# Fitting a minibinder to a DUF4174 protein

How can a small helical protein hold on to a surface where aromatic rings and methionines lie among charged side chains and exposed backbone? Covering the greasy parts is favorable, but any polar group covered along with them loses its water and needs a new partner. This is the problem posed by a site on a DUF4174 domain-containing protein from Leucothrix.

The target sequence: MRYLWIVYFMFLPMTLQATGQSVTQALGEFAWEKRQIIVFTPAADDSRLTRFKTIQTEFAEDFAERFLQTWIIEADGKVLLEGKQDSRLQADSFYQHFNVQKDEFRVVLIGYDQGEKLRQAVFNIDELLGEIDQMSMRQQEMRSQ

The starting binder, 63 residues long: EIEKYLKIALEIMSQGDPVGAKIFLKDLKKVKKEHEHHHHHHHQEEFDKIEKLVKKYLSQYPD

A model of the two together, with the target as the first chain:
């Protein structure tokens, strides 16, 4: 190994990054608070992402009622949490964690227990809400309302 | 202090209140962060045990 590379590894890159925040840790902070929707898109202007956002806006109350939190992961490296860029997390980490390819559009539903519950190539709002409404904890939430 | 939180968790679970258990976990996470300033790892382990107990209770409600 070259001297500069070893020094660089030991002192600068590892200490300047948010090394304690993996995808598992970032999602785990919301365990039993929020269900997670993770949207993977090849580009920010992909029409499938535009369609997702339109539906999300139309069904905003249904999303809020089910405690849904949305991540958008772009192949160019952007990670958005509820529409705000999160530079501490790397898009590649999401792609690797969920085994999603950079050229696909994918919607993944994560439950309160951090388990994957549903995966869609074409976003289907009725299937998503139906999957959540079949969950035992969701039924308890509806009863306490 | 720890005993107080254990009693609350046991009451929530004994009453069959899974929504209350969710709220308790959120509150417990805040308390754990506050106690990190004291650098006392014994308290962190006991809070973790209570959290694990409540999460095990919640696992009866798959989600």
């Amino acid at each position: 190994m070259r001297y500069l590379w070893i020094v660089y590894f030991m002192f600068l890159p590892m200490t300047l990054q948010a090394t304690g925040q993996s995808v598992t840790q970032a999602l785990g902070e919301f365990a039993w608070e929020k269900r997670q929707i993770i949207v993977f898109t090849p580009a920010a202007d992909d029409s499938r992402l535009t369609r997702f956002k339109t539906i999300q806006t139309e069904f905003a109350e249904d999303f809020a009622e089910r405690f849904l939190q949305t991540w958008i992961i772009e192949a160019d490296g952007k990670v958005l949490l509820e529409g705000k860029q999160d530079s501490r997390l790397q898009a590649d980490s999401f792609y690797q964690h969920f085994n999603v390819q950079k050229d696909e559009f994918r919607v993944v539903l994560i439950g309160y227990d951090q388990g994957e519950k549903l995966r869609q190539a074409v976003f289907n709002i009725d299937e998503l809400l139906g999957e959540i409404d079949q969950m035992s904890m969701r039924q308890q939430e509806m009863r306490s309302q | 202090e720890i005993e107080k939180y254990l009693k609350i968790a046991l009451e929530i679970m004994s009453q069959g209140d899974p929504v209350g258990a969710k709220i308790f976990l959120k509150d417990l996470k805040k308390v754990k962060k506050e106690h990190e300033h004291h650098h006392h790892h014994h308290h962190q382990e006991e809070f973790d045990k209570i959290e694990k107990l409540v999460k095990k209770y919640l696992s009866q409600y798959p989600d």

All the structures and binding effects discussed here are predicted by computation, and none has been measured. Each mutant carries one replacement and is compared with the template, meaning the best design so far.

## The tail and the helices

What happens with P62N, in the binder's C-terminal tail? The mutant ranks higher. Proline already makes a backbone hydrogen bond with the target's S136. Asparagine keeps it, and its backbone also bonds to the S136 side chain and the M137 backbone. Proline lacks an amide hydrogen and restricts the chain, so removing it probably lets the tail pair more fully with the target. This mutant becomes the template.

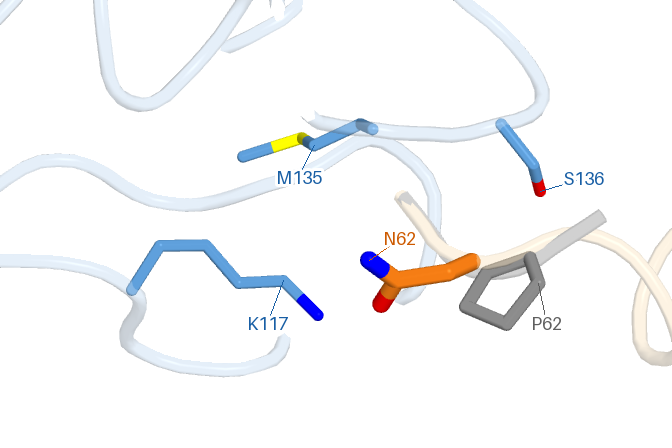
P62N near target K117, M135 and S136, with the old side chain gray, the new one orange and target residues blue. Dashes in these pictures mark polar contacts in a single prediction; the discussion ignores those that don't recur across predictions.

How does K55M, in the binder's third helix, compare? Predicted affinity is essentially unchanged. Lysine only grazes the target's A31 and W32, and methionine does the same, so the more hydrophobic side chain apparently finds little to bury. K55 stays.

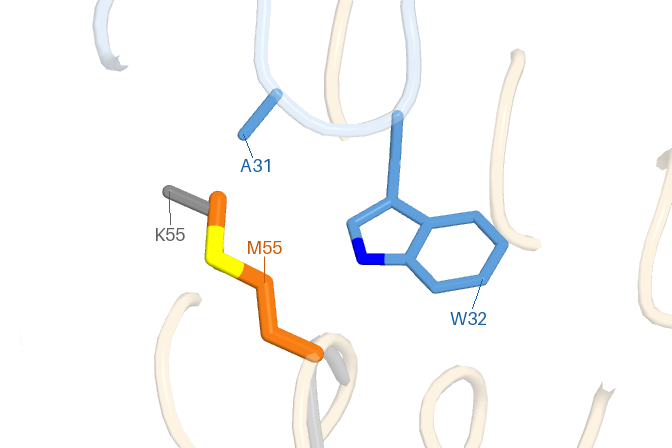
K55M beside target A31 and W32.

And K29R, in the second helix? This is a better predicted binder. Both residues form a salt bridge with the target's E33, but the hydrogen bond to the target backbone moves from E29 to A31. Arginine's broad guanidinium group may be better shaped to serve a carboxylate and a backbone carbonyl together. Elsewhere, binder K22 gains contact with target F67, and binder K55 with W32. The template now carries P62N and K29R.

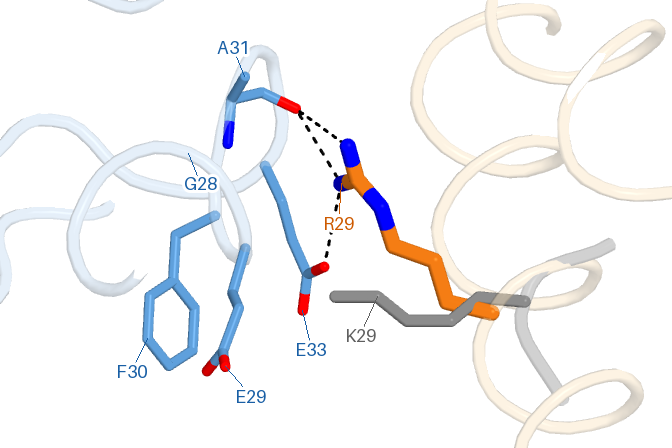
K29R with target residues G28 to A31 and E33.

What does the same exchange do farther along that helix, as K32R? It leaves the ranking about where it is. Neither side chain makes steady contact with the target, so arginine has no partner to exploit here, and the template keeps lysine.

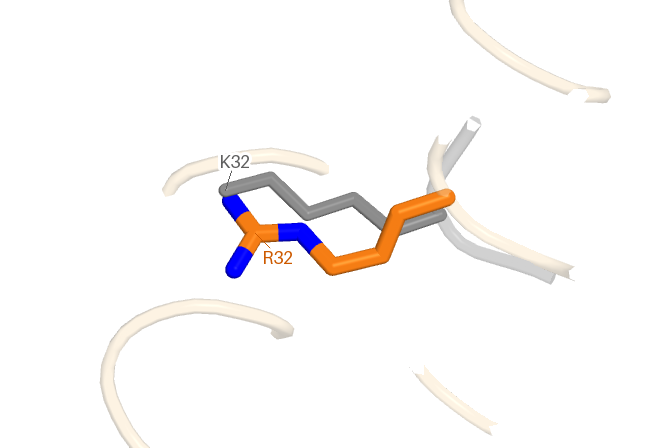
K32R, with no target residue close enough to draw.

Does D48E, in the third helix, matter? It is predicted to be harmless, but brings no gain and is not kept. The charge is conserved, and neither the shorter nor the longer acid engages the target.

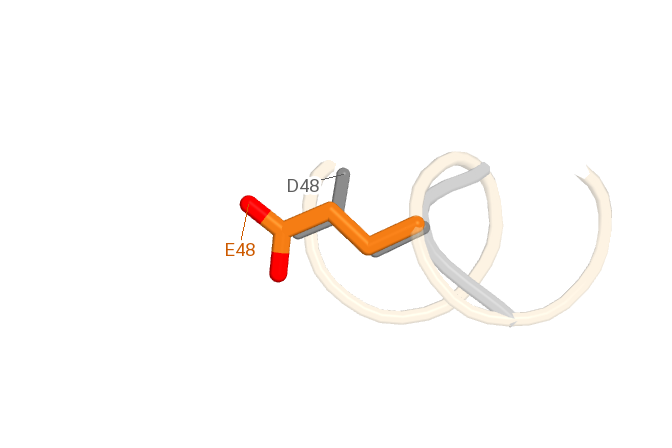
D48E, with no target residue within drawing range.

## Around the target's W32 and M137

What comes of V19I, in the second helix? The mutant ranks about level with the template. Valine rests against the target's Q140 and S144, and the slightly larger isoleucine also reaches E141. There seems to be room for the extra carbon but little reward for it, so V19 remains.

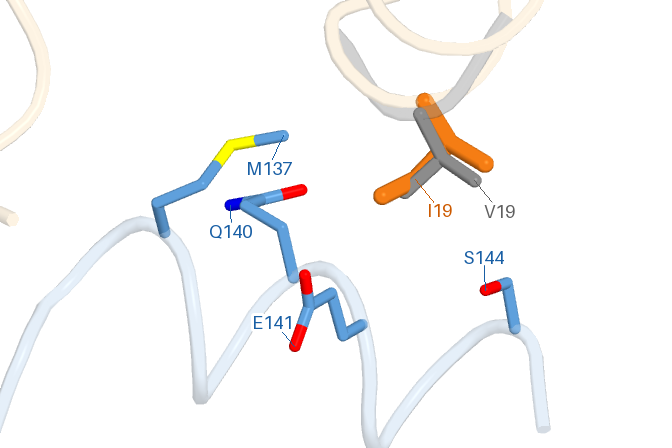
V19I among target M137, Q140, E141 and S144.

How does L58F, in the third helix, fare? It ranks far lower. Leucine fits against the target's W32 and M137, whereas the mutant cannot be placed on the target with confidence. A rigid ring may be too bulky for this space, though without a reliable structure that remains a guess.

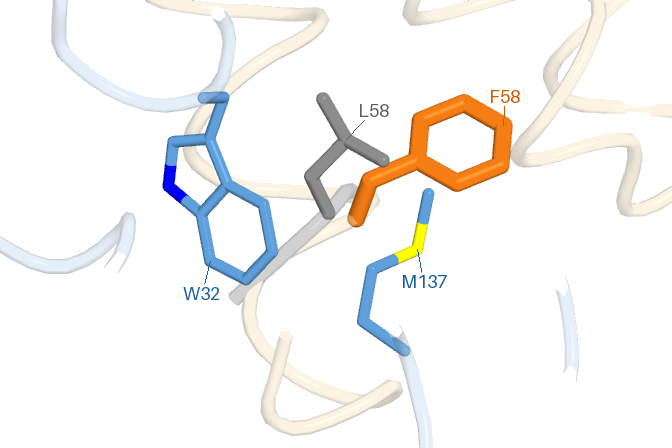
L58F near target W32 and M137, with the mutant laid onto the template's pose.

What about P18V, early in the second helix? Predicted affinity decreases sharply. Proline touches the target's M137 and Q140, while valine keeps only M137, and the neighboring binder residue V19 loses Q140 too. Proline may set the local shape that presents both residues to the target. Other contacts are gained, however, and the contacts alone do not explain so large a drop.

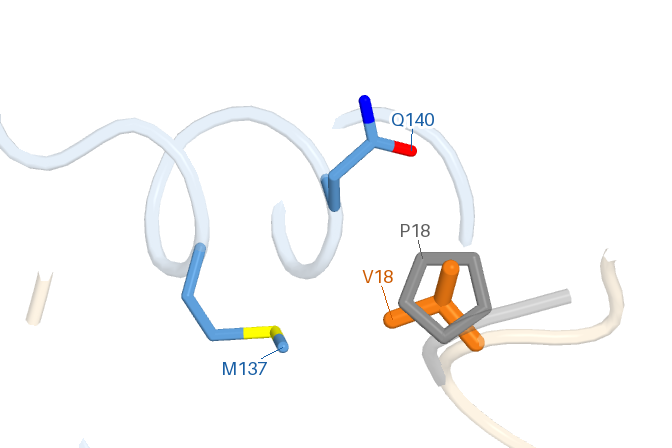
P18V against target M137 and Q140.

## The margins of the site

What if the tail takes on another charge, through N62D? The predicted effect is neutral. Aspartate preserves the backbone hydrogen bonds with the target's S136 and M137 and adds a contact with M135. This fits the idea that position 62 works mainly through its backbone. The template keeps asparagine.

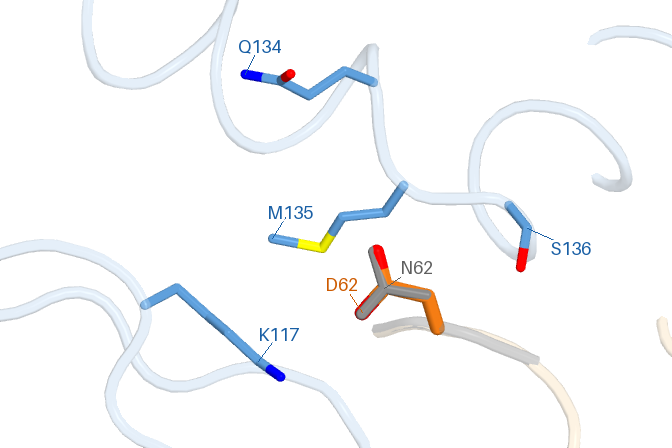
N62D near target K117, Q134, M135 and S136.

Does S59A, in the third helix, change anything? The ranking hardly moves. Serine and alanine both just brush the target's W32, so the hydroxyl appears dispensable, and the replacement is not adopted. Binder K22 loses its contact with target F67 here, as it does in V19I, which suggests that this contact alone counts for little.

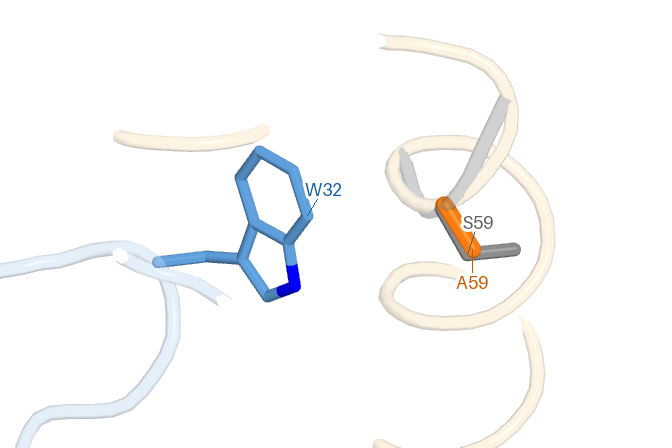
S59A beside target W32.

How does V19S compare with the template? It is a poorer predicted binder. Serine forms a hydrogen bond with the target's S144 but gives up valine's packing against Q140 and S144. Since isoleucine is tolerated, the position seems to favor nonpolar bulk. An exposed hydrogen bond, competing with water, probably cannot make up the loss.

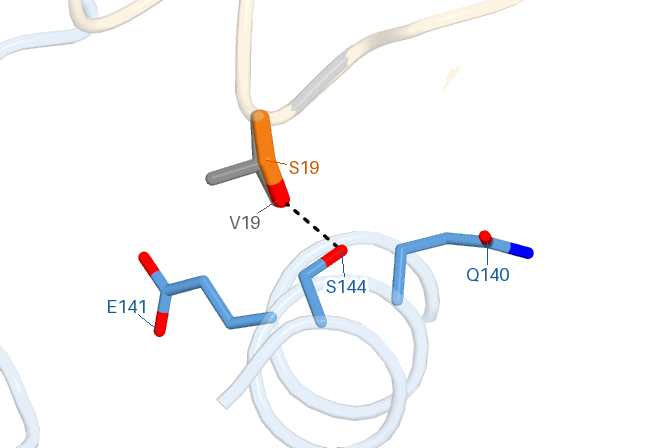
V19S near target Q140, E141 and S144, with the template laid onto the mutant's pose.

And R29V, back in the second helix? This replacement is predicted to be harmful. Valine makes no steady contact, so both the salt bridge to the target's E33 and the hydrogen bond to the A31 backbone disappear. Taken with the lysine result, this suggests a need for reach and positive charge.

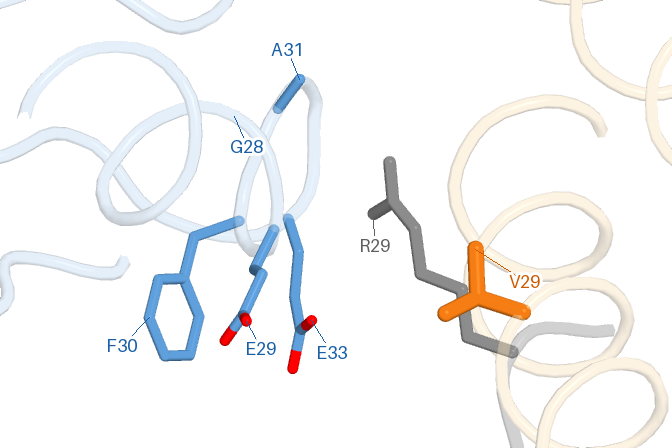
R29V with target residues G28 to A31 and E33.

## Around the target's Y112

What does D63L do at the binder's C-terminus? The mutant ranks far below the template. Aspartate nestles among the target's W32, Y112, M135 and M137, forms a salt bridge with R35, and makes backbone hydrogen bonds with Y112 and D113. With leucine, no dependable complex is predicted. Despite the greasy neighbors, a hydrophobic side chain seems unable to replace the acid's polar interactions.

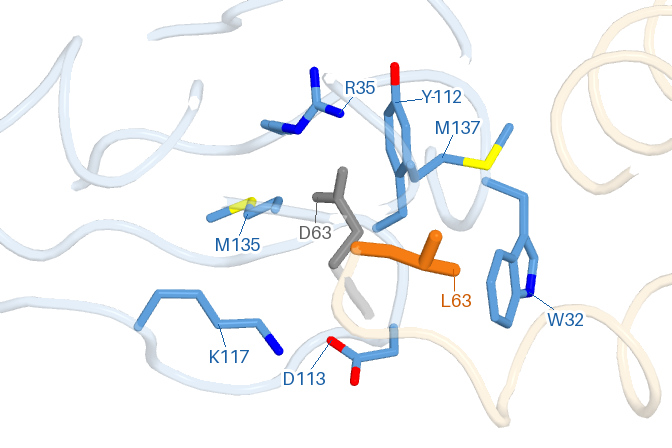
D63L among target W32, R35, Y112, D113, M135 and M137.

Where does K22H, in the second helix, rank? It falls lower. Lysine lies along the target's W32, F67, Y112 and M137, donates a hydrogen bond to Y112 and forms a salt bridge with E141. Histidine still touches Y112 and M137, contacts E33 and bonds to the W32 backbone, but loses both of lysine's polar links. It is probably too short, and too seldom charged, to supply them.

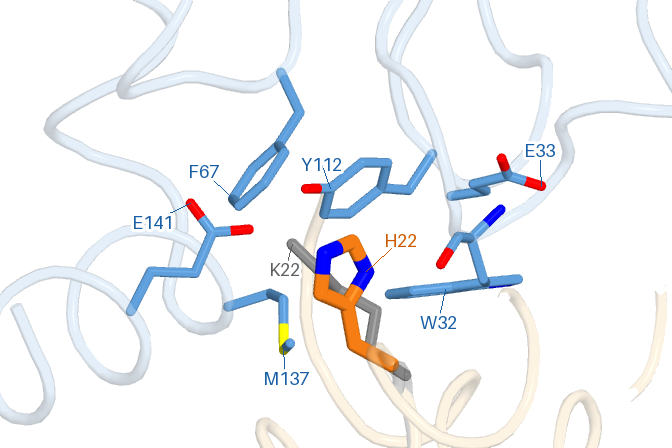
K22H among target W32, E33, F67, Y112, M137 and E141.

What about K22R at the same position? Predicted affinity decreases here too. Yet arginine retains the packing, the hydrogen bond to the target's Y112 and the salt bridge with E141, and adds bonds to the backbone of W32 and E33. These contacts do not account for the result. Perhaps the larger head group is strained or costly to bury here.

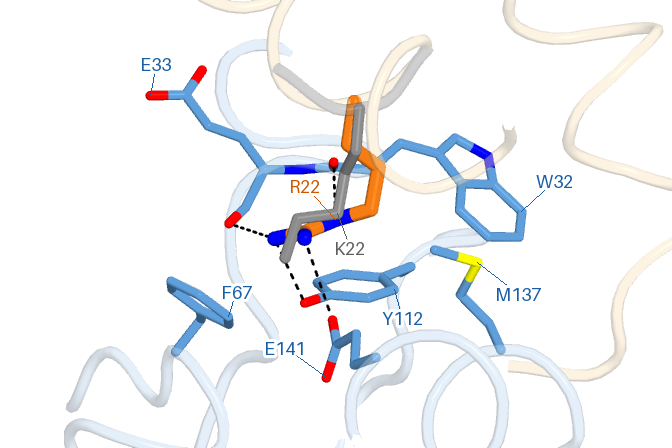
K22R surrounded by target W32, E33, F67, Y112, M137 and E141.

How does the tail respond to D63R? The mutant is a much poorer predicted binder. Arginine loses the aspartate's whole network and makes only a backbone hydrogen bond with the target's S136. Binder N62 gives up its own bonds to S136 and M137 and lies against W32 and D113 instead. The tail has shifted, plausibly because a long cation cannot occupy a spot beside the target's R35.

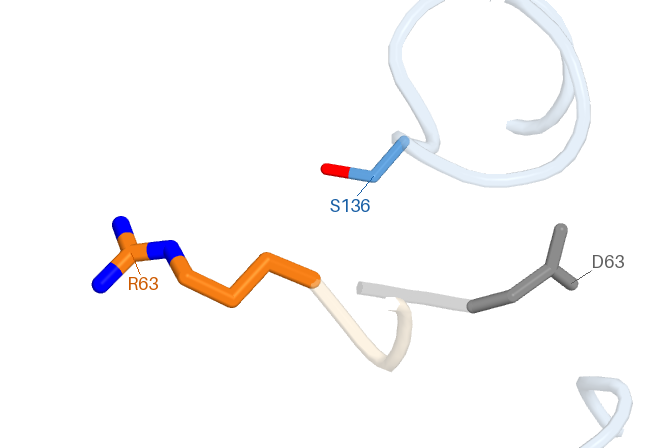
D63R near target S136, with the template laid onto the mutant's pose.

And what of D63S? It ranks lower, though the loss is smaller than with leucine or arginine. Serine still sits against the target's W32, Y112 and M137 and makes hydrogen bonds with R35, Y112 and D113, but the side-chain salt bridge is gone. A small polar residue apparently preserves much of the fit without matching what the charged one provides.

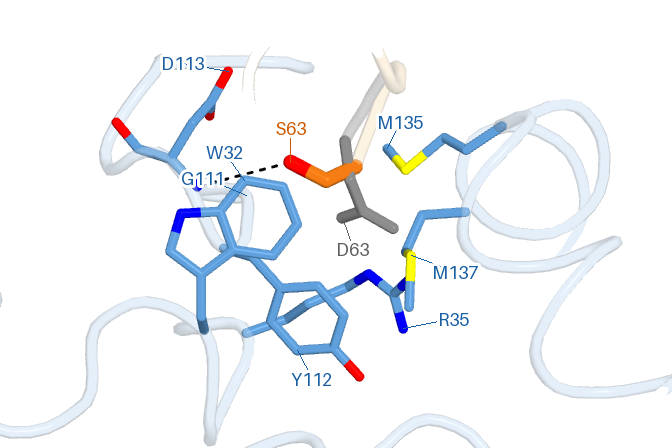
D63S among target W32, R35, Y112, D113, M135 and M137.

What follows from K22L? It is predicted to be very harmful. The mutant yields no trustworthy bound structure, so its contacts cannot be compared. Leucine might suit the target's aromatic rings, but it has no amino group for Y112 or E141. The position probably needs lysine's slender hydrocarbon stem and its charged tip together.

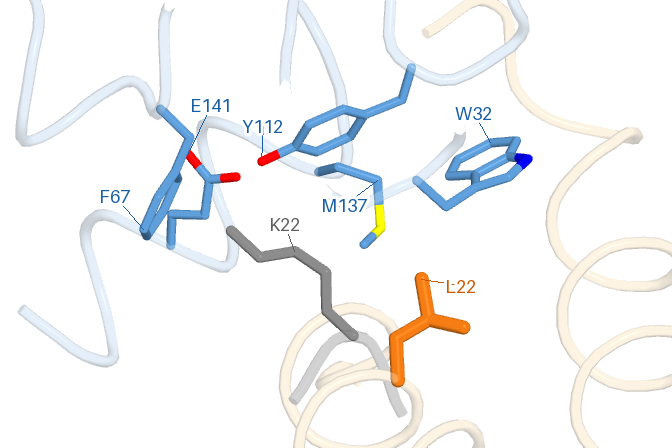
K22L near target W32, F67, Y112, M137 and E141.

## What the target wants

The best design carries P62N and K29R. It ranks far above the starting binder, and its interface is predicted with confidence.

Its sequence: EIEKYLKIALEIMSQGDPVGAKIFLKDLRKVKKEHEHHHHHHHQEEFDKIEKLVKKYLSQYND

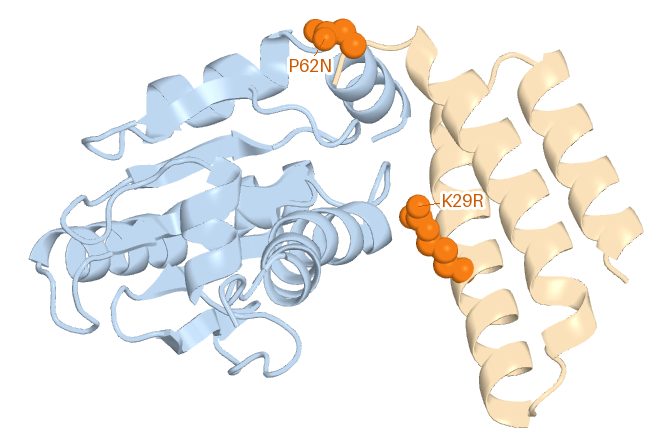
The final complex, with the target pale blue, the binder pale orange and the side chains changed from the start shown as orange spheres.

The predictions favor a binder that covers the target's W32 and M137 with closely fitted side chains while satisfying the charges around them. On the binder, that means aspartate at 63 to meet R35, lysine at 22 to cross the aromatic surface toward E141, and arginine at 29 to engage E33 and the nearby backbone. Position 62 does best with a backbone free to hydrogen-bond, which asparagine and aspartate both offer.

For packing, the predictions favor proline at 18, leucine at 58, and valine or isoleucine at 19. Positions 32, 48, 55 and 59 tolerate the replacements tried but gain nothing from them.

They disfavor a hydrophobic residue in place of the charge at 22, 29 or 63, a positive charge at 63, phenylalanine at 58 and serine at 19. Even a conservative exchange depends on its surroundings, since arginine in place of lysine is predicted to be helpful at 29, harmless at 32 and harmful at 22.